# An antibody Fv against a BON domain-containing protein

The binder covers a surface of the BON domain-containing protein from *Mycoplana dimorpha* made of two helical stretches and the loop at the N-terminus. The helices mix nonpolar side chains with charged ones, and the loop carries several aspartates.

Target sequence: MNADMSPDRGVDHLGLVESVRCALAMSPDIELAGIEVEAQGNDIVLRGTCRSALGAATARRIAEEIAGPEHVHTVIIIARDDDR

Starting Fv: VH: QVQLQQSDAELVKPGASVKISCKASGYTYTRDYMHWAKQKPEQGLEWIGYIYLGNGDTKYNEKFKGKATLTADKSSSTAYMQLNSLTSEDSAVYFCKRTFLNHWGQGTTLTVSS VL: DIQMTQSPASLSVSVGETVTITCRASENINKLLAWYQQKQGKSPQLLVYAASYLADGVPSRFSGSGSGTQYSLKINSLQSEDFGSYYCQHIFAFPYTFGGGTRLEIK

Co-folded model of the target and the binder:
């Protein structure tokens, strides 16, 4: 009995992850380079902290343009520098 | 400033082995992938494989399995490629590079000559 | 393996002309494609990633496009510093193959 649970051949999530990481690193908003990008199945998860909702939305848009909107999930916390 | 500094050119005889180094500086090394590529003068570029610098995980182009071995040393921020059982077909310029970032090493020329 | 068929293999053109270089993938690569420029004796340099995004510092006369299996790099109004070799590479699936290259020469 074969228990071969081979992954989807011809698809490598590293290429997708690295493309999103590169695009975030090249954004004019330099804090986006600090956002972690990981694959979960066929999807992309963005994790990290931004100083504004605009930054988080920009990171999501960039990832969605590369991976598709239905394949992007964000876990981004908005943390302002002047929080008490 | 990000830099990838490769080891010097090598002139070797067939059957020997060489170890090419690629030292990274100017960025956080351990969360990145180092790719290697081969370029012969009349042929284009070939992707050899990568190493994940955080834990040493590797992937190879099947064409280079048994020919190339990728390793890394976190403490010195240096990736290595060993090429075994050299023949004239292995004469080429070899590059290390970060994934999509515009950071390639300067290349290491390997000449295998009898 | 996904094969990348790059064309033309070489071009002789004059400064000021517009050039299009193409890459055809043997299967869908979902825009996971980069373009590189290489000057004689130098390392390749990234021009375009994810099919259409310009790398930092790349002049706007360069543009990438395409989807599925068909991709193009366009250079408008060629400058003297644009001569050299150009390569595409996909990173959709292992192994990450390159196109055969295009050598762009002064006419």
């Amino acid at each position: 009995m074969n228990a071969d649970m081979s992954p989807d051949r011809g698809v490598d999530h590293l290429g997708l992850v690295e493309s999103v990481r590169c695009a975030l690193a090249m954004s004019p908003d330099i804090e986006l380079a600090g956002i972690e990008v990981e694959a979960q199945g066929n999807d992309i998860v963005l994790r990290g902290t931004c100083r504004s909702a605009l930054g988080a939305a920009t990171a999501r848009r960039i990832a969605e343009e590369i991976a598709g909107p239905e394949h992007v999930h964000t876990v981004i916390i908005i943390a302002r520098d002047d929080d008490r | 400033q990000v830099q990838l500094q490769q080891s010097d050119a090598e002139l070797v005889k067939p059957g020997a082995s060489v170890k090419i180094s690629c030292k990274a500086s100017g960025y956080t090394y351990t969360r990145d992938y180092m790719h290697w590529a081969k370029q012969k003068p009349e042929q284009g570029l070939e992707w050899i494989g990568y190493i994940y610098l955080g834990n040493g995980d590797t992937k190879y182009n099947e064409k280079f399995k048994g020919k190339a071995t990728l390793t890394a040393d976190k403490s010195s921020s240096t990736a290595y490629m060993q090429l075994n059982s050299l023949t004239s077909e292995d004469s080429a310029v070899y590059f290390c590079k970060r994934t999509f970032l515009n950071h390639w090493g300067q290349g290491t020329t390997l000449t295998v000559s009898s | 393996d996904i094969q990348m068929t790059q064309s033309p293999a070489s071009l002789s053109v004059s400064v000021g002309e517009t050039v299009t270089i193409t890459c055809r993938a043997s299967e869908n690569i979902n825009k996971l494609l980069a373009w590189y420029q290489q000057k004689q004796g130098k390392s390749p340099q990234l021009l375009v990633y994810a099919a259409s995004y310009l790398a930092d510092g790349v002049p706007s006369r360069f543009s990438g496009s395409g989807s599925g299996t068909q991709y193009s790099l366009k250079i408008n109004s060629l400058q003297s510093e644009d001569f050299g070799s150009y390569y595409c590479q996909h990173i959709f699936a292992f192994p990450y193959t390159f196109g055969g290259g295009t050598r762009l020469e002064i006419k």

Residues are numbered sequentially along each chain. Binder residues are marked VH or VL, and unmarked ones belong to the target. All structures and outcomes here are computed predictions, with no binding experiment behind them. Each candidate is compared with the parent sequence, the best design up to that point.

## VH Tyr50 to Phe and VL Tyr96 to Leu

VH Tyr50, which rests on Leu14, becomes Phe, and VL Tyr96, which hydrogen-bonds to Asp12, becomes Leu. Relative to the parent sequence, the pair is predicted to disfavor complex formation, and it is dropped. No reliable pose emerges. Leucine cannot make the hydrogen bond, but either mutation could be responsible.

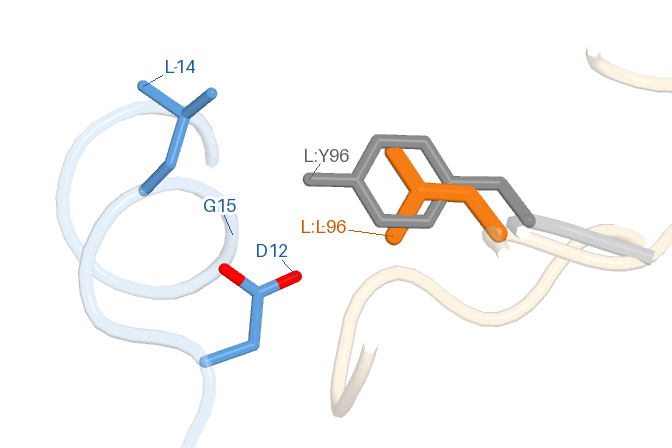
VL Tyr96 to Leu, with the old side chain in gray, the new one in orange, and target residues Asp12, Leu14 and Gly15 in blue. These views use one predicted model apiece and draw its polar contacts as dashes; a bond that most other predictions lack is treated as absent in the text.

## VL Tyr49 to Phe

The framework residue VL Tyr49 lies against Cys22, Ala23 and Met26. Engineered into the parent sequence, its mutation to Phe greatly tightens predicted binding and is carried forward. The ring keeps the same partners, so the gain may come from sparing a hydroxyl the cost of leaving water beside a nonpolar patch.

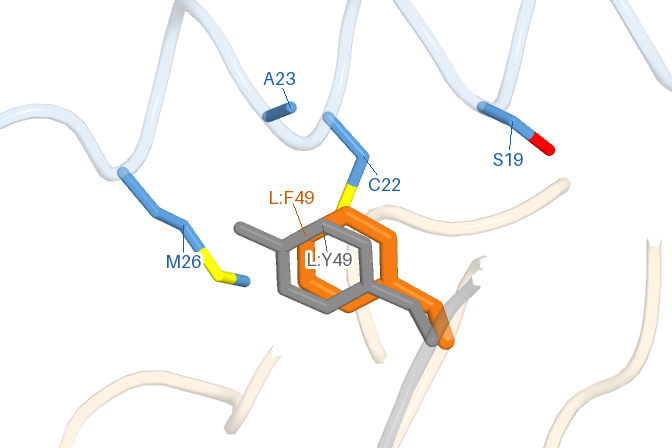
VL Tyr49 to Phe beside Ser19, Cys22, Ala23 and Met26.

## VL Phe49 to Asp

Asp replaces VL Phe49 over Cys22, Ala23 and Met26. The change seems to hurt predicted binding badly and is discarded. The complex cannot be placed with confidence, but a short, charged side chain probably makes a poor cover for this patch.

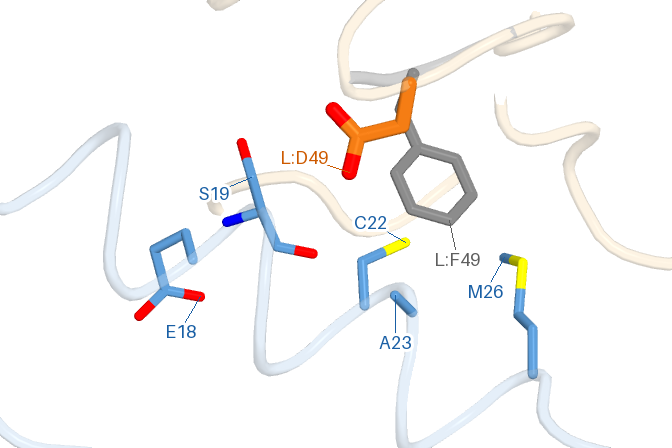
VL Phe49 to Asp, laid onto the parent's pose, near Cys22, Ala23 and Met26.

## VL Tyr53 to Trp

VL Tyr53, in CDR-L2, touches Ala23 and Ile66 and hydrogen-bonds to Glu65. The Trp variant is expected to gain affinity, and it becomes the parent sequence. The indole meets Ala23, Ile62, Glu65 and Ile66 without that hydrogen bond, suggesting that nonpolar packing across the helices is worth more here than a hydroxyl.

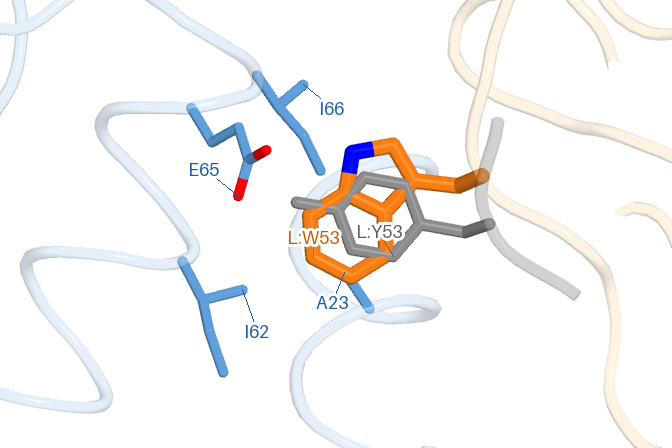
VL Tyr53 to Trp among Ala23, Ile62, Glu65 and Ile66.

## VL Phe49 to Tyr and VL Trp53 to Phe

VL Phe49, on Ser19, Cys22, Ala23 and Met26, returns to Tyr, while VL Trp53, on Ala23, Ile62, Glu65 and Ile66, becomes Phe. Following these mutations, the target is predicted to be bound far worse, and neither is kept.

VL Tyr49 loses Ser19, VL Phe53 retains only Glu65 and Ile66, and VL Ala55 picks up Met26. The restored hydroxyl is a likely cause, given the earlier effect of removing it, though this pair does not separate the two mutations.

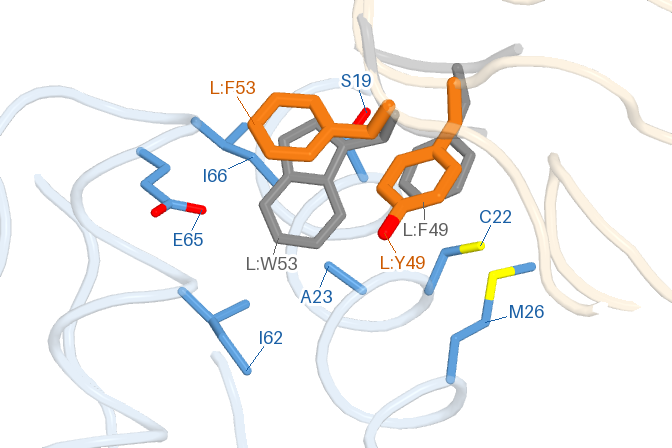
VL Phe49 to Tyr and VL Trp53 to Phe near Cys22, Ala23, Met26, Glu65 and Ile66.

## VL Phe49 to Met

Met replaces the VL Phe49 ring that covers Ser19, Cys22, Ala23 and Met26. Against the parent sequence, predicted binding is much weaker, so Phe stays. No dependable pose is found. Since methionine is nonpolar too, the site probably needs a flat, rigid shape as well.

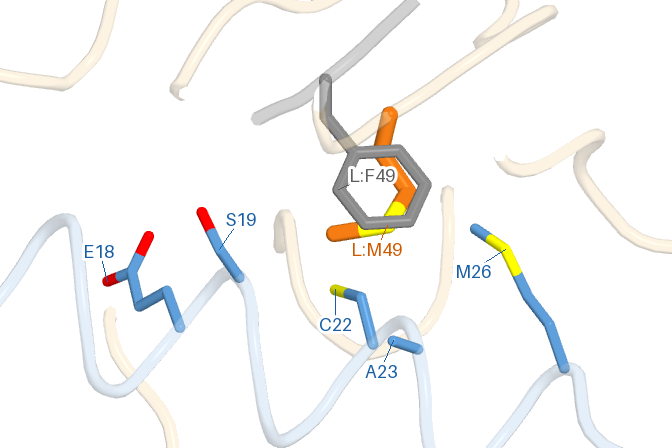
VL Phe49 to Met beside Ser19, Cys22, Ala23 and Met26.

## VL Phe49 to Arg and VL Ala93 to Arg

Arg replaces both VL Phe49, on its helical patch, and VL Ala93, a CDR-L3 residue without steady target contact. The pair is computed to strongly disfavor complex formation and is rejected. The binding geometry is uncertain. Charge on the nonpolar patch is a plausible cause, although the share of VL Arg93 is unknown.

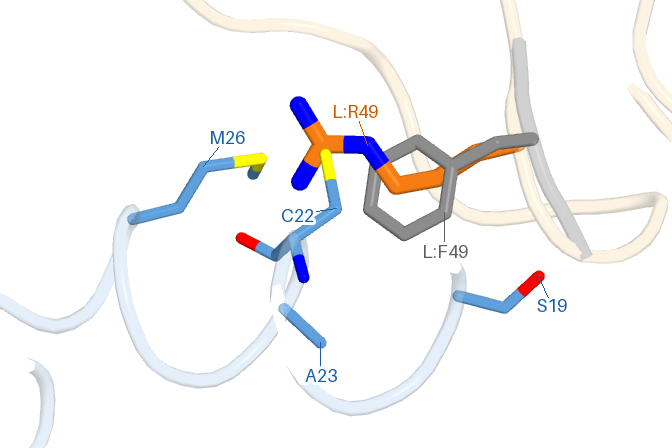
VL Phe49 to Arg, laid onto the parent's pose, near Ser19, Cys22, Ala23 and Met26.

## VH Phe100 to Leu and VL Ala55 to Val

VH Phe100, in CDR-H3, leans on Arg21 and becomes Leu, while VL Ala55 grazes Met26 and becomes Val. Together the mutations tighten predicted binding, and both enter the parent sequence. The pose shifts, bringing VH Leu100 onto Leu14, and VL Val55 still only brushes Met26. The smaller VH side chain may let the Fv settle differently, but neither mutation is tested alone.

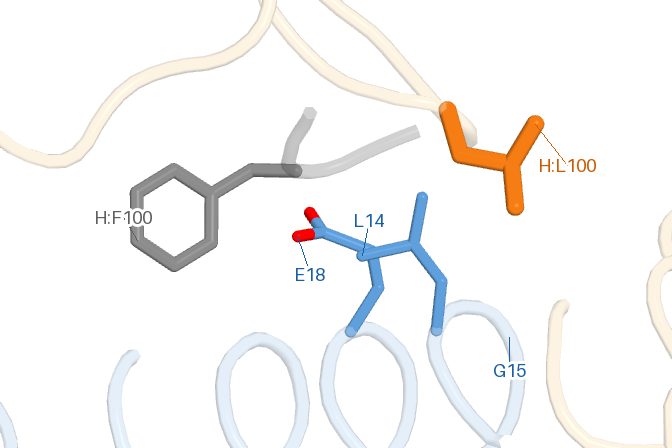
VH Phe100 to Leu, with the old binder laid onto the new pose, near Leu14, Gly15 and Glu18.

## VL Phe94 to Thr

VL Phe94, in CDR-L3, sits against Asp8 in the target's loop. The change to Thr seems to do little to predicted binding and is not retained. Threonine makes only glancing contact with Gly10 and Asp12, so the ring probably contributes little.

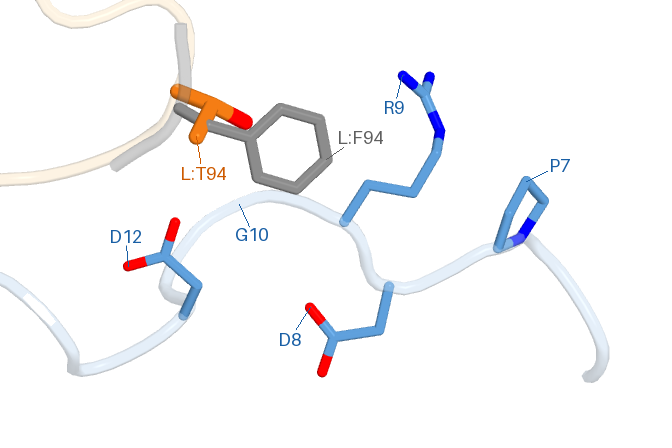
VL Phe94 to Thr beside Asp8, Gly10 and Asp12.

## VH Leu101 to Met

VH Leu101, in CDR-H3, lightly touches Glu18, Ser19 and Cys22. The Met variant is expected to keep about the same affinity, and the parent sequence stands. Methionine packs against Glu18, while VH Leu100 trades its Leu14 contact for a backbone hydrogen bond to Glu18. These changes may cancel.

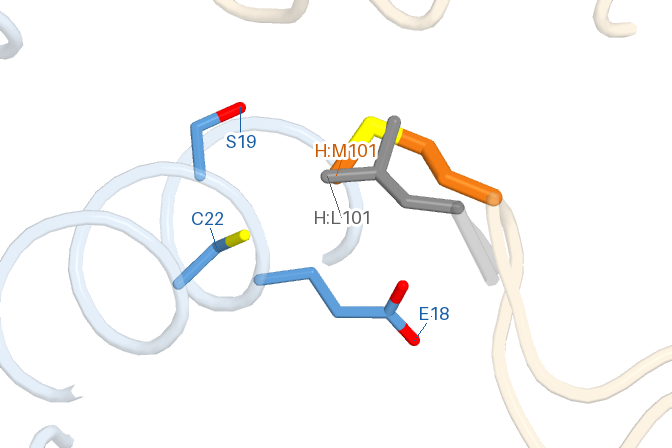
VH Leu101 to Met near Glu18, Ser19 and Cys22.

## VH Tyr33 to Phe

VH Tyr33, in CDR-H1, rests on Leu14. Following its mutation to Phe, the target is predicted to be bound about as well as before, and Tyr stays. The new ring also meets Leu14, which suggests that the hydroxyl matters little here.

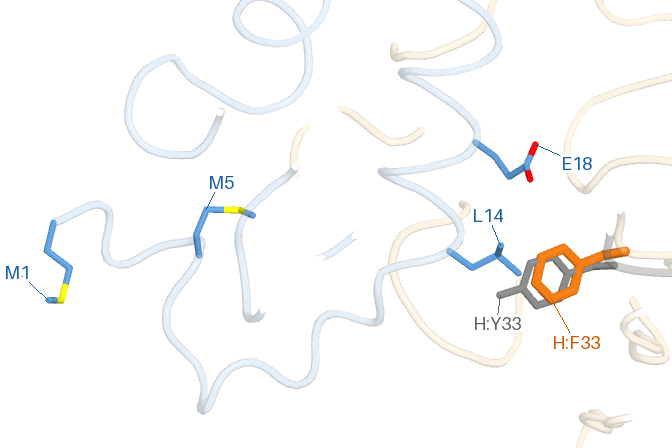
VH Tyr33 to Phe with Met1, Met5, Leu14 and Glu18.

## VL Phe94 to Asn

Asn replaces the VL Phe94 ring next to Asp8. Against the parent sequence, modelled binding is roughly equivalent, and the mutation is set aside. Asparagine just reaches Val11, VL Leu32 gains contact with Gly15, and VL Tyr96 loses its hydrogen bond to Asp12. A small, neutral polar group apparently offers no net benefit.

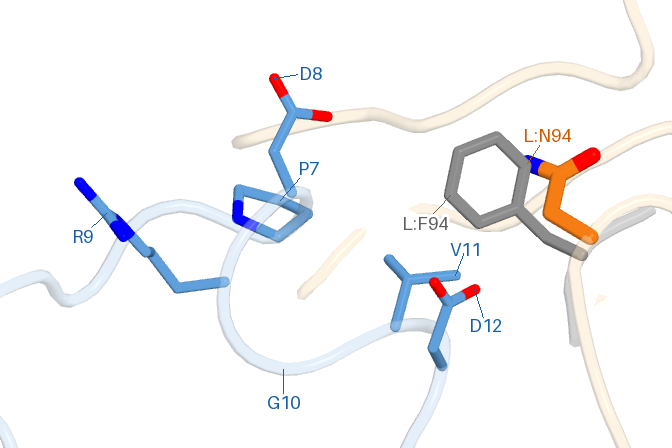
VL Phe94 to Asn beside Asp8, Val11 and Asp12.

## VH Leu100 to Tyr and VL Phe49 to Leu

VH Leu100, on Leu14, becomes Tyr, and VL Phe49, on Ser19, Cys22, Ala23 and Met26, becomes Leu. Relative to the parent sequence, this candidate is predicted to sharply disfavor complex formation, and it is dropped. It yields no trustworthy pose. The loss fits a need for the VL phenyl ring, but added bulk in CDR-H3 could also contribute.

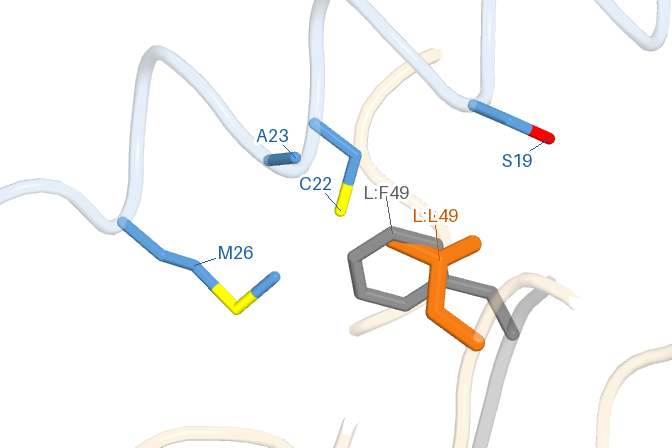
VL Phe49 to Leu near Ser19, Cys22, Ala23 and Met26.

## VH Leu101 to Glu and VL Phe94 to Arg

VH Leu101, which skims Glu18, Ser19 and Cys22, becomes Glu, and VL Phe94, against Asp8, becomes Arg. Engineered into the parent sequence, the pair tightens predicted binding and is carried forward.

VL Arg94 forms a salt bridge with Asp12, packs against Asp8 and Asp12, and hydrogen-bonds to Ser6 and the backbone of Pro7 and Asp8. Its own backbone bonds to that of Gly10. VH Asp57 meets Ala3 and, like VH Lys59, hydrogen-bonds to the Asp4 backbone. VH Glu101 has no steady partner, and VH Leu100 leaves Leu14. A long, positive side chain plausibly suits the acidic loop, though no candidate isolates its effect.

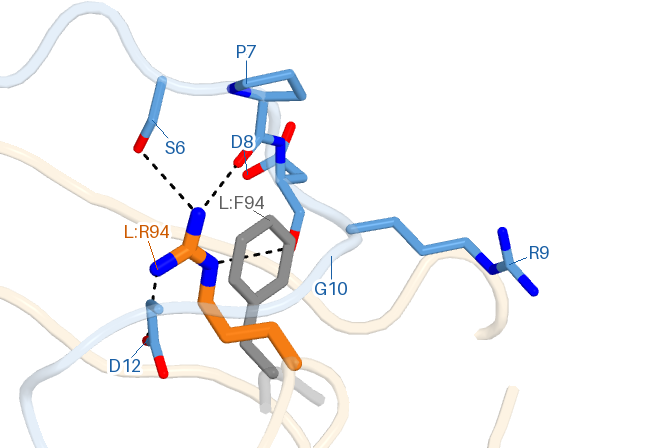
VL Phe94 to Arg with Ser6, Pro7, Asp8, Gly10 and Asp12.

## VL Trp53 to Phe

VL Trp53 spans Ala23, Ile62, Glu65 and Ile66. The change to Phe seems to leave predicted binding about the same, so Trp remains. Phenylalanine keeps all those partners except Ile62. Elsewhere, VL Phe92 loses a backbone hydrogen bond with Asp12, and VH Arg31 no longer sits near the like-charged Arg21, effects that may offset each other. The smaller ring appears sufficient.

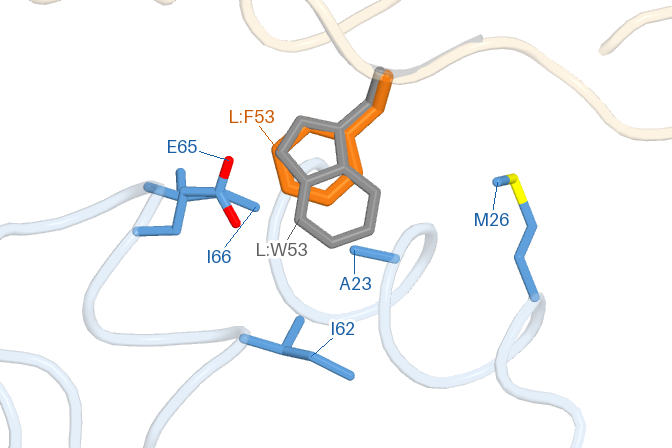
VL Trp53 to Phe among Ala23, Ile62, Glu65 and Ile66.

## What the target wants from a binder

The best design overall carries VH Phe100 to Leu, VH Leu101 to Glu, VL Tyr49 to Phe, VL Tyr53 to Trp, VL Ala55 to Val and VL Phe94 to Arg. It is predicted to bind far better than the starting Fv, with a confidently modelled interface.

Final Fv: VH: QVQLQQSDAELVKPGASVKISCKASGYTYTRDYMHWAKQKPEQGLEWIGYIYLGNGDTKYNEKFKGKATLTADKSSSTAYMQLNSLTSEDSAVYFCKRTLENHWGQGTTLTVSS VL: DIQMTQSPASLSVSVGETVTITCRASENINKLLAWYQQKQGKSPQLLVFAASWLVDGVPSRFSGSGSGTQYSLKINSLQSEDFGSYYCQHIFARPYTFGGGTRLEIK

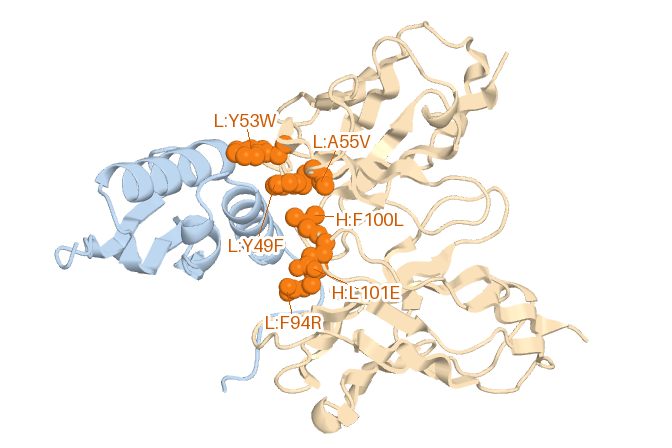
The final complex, with the target in pale blue, the binder in pale orange, and side chains that differ from the start as orange spheres.

On the helices, the predictions favor aromatic rings without hydroxyls. The clearest preference is Phe at VL 49, over Ser19, Cys22, Ala23 and Met26, while VL 53 accepts Trp or Phe against Ala23 and Ile66. Leu14 is covered by VH Tyr50 and by Tyr or Phe at VH 33. Leu at VH 100, which ends up against Glu18, Ser19 and Cys22, is favored together with Val at VL 55.

At the acidic loop, the predictions favor positive charge and hydrogen-bond donors: VL Arg94, introduced with VH Glu101, joins VL Tyr96 at Asp12, while VH Lys59 and VH Lys65 pair with Asp4 and Asp8. Thr or Asn at VL 94 brings no gain. Above all, the predictions argue against replacing VL Phe49, since every candidate that puts a charged, aliphatic or hydroxyl-bearing side chain there fares far worse.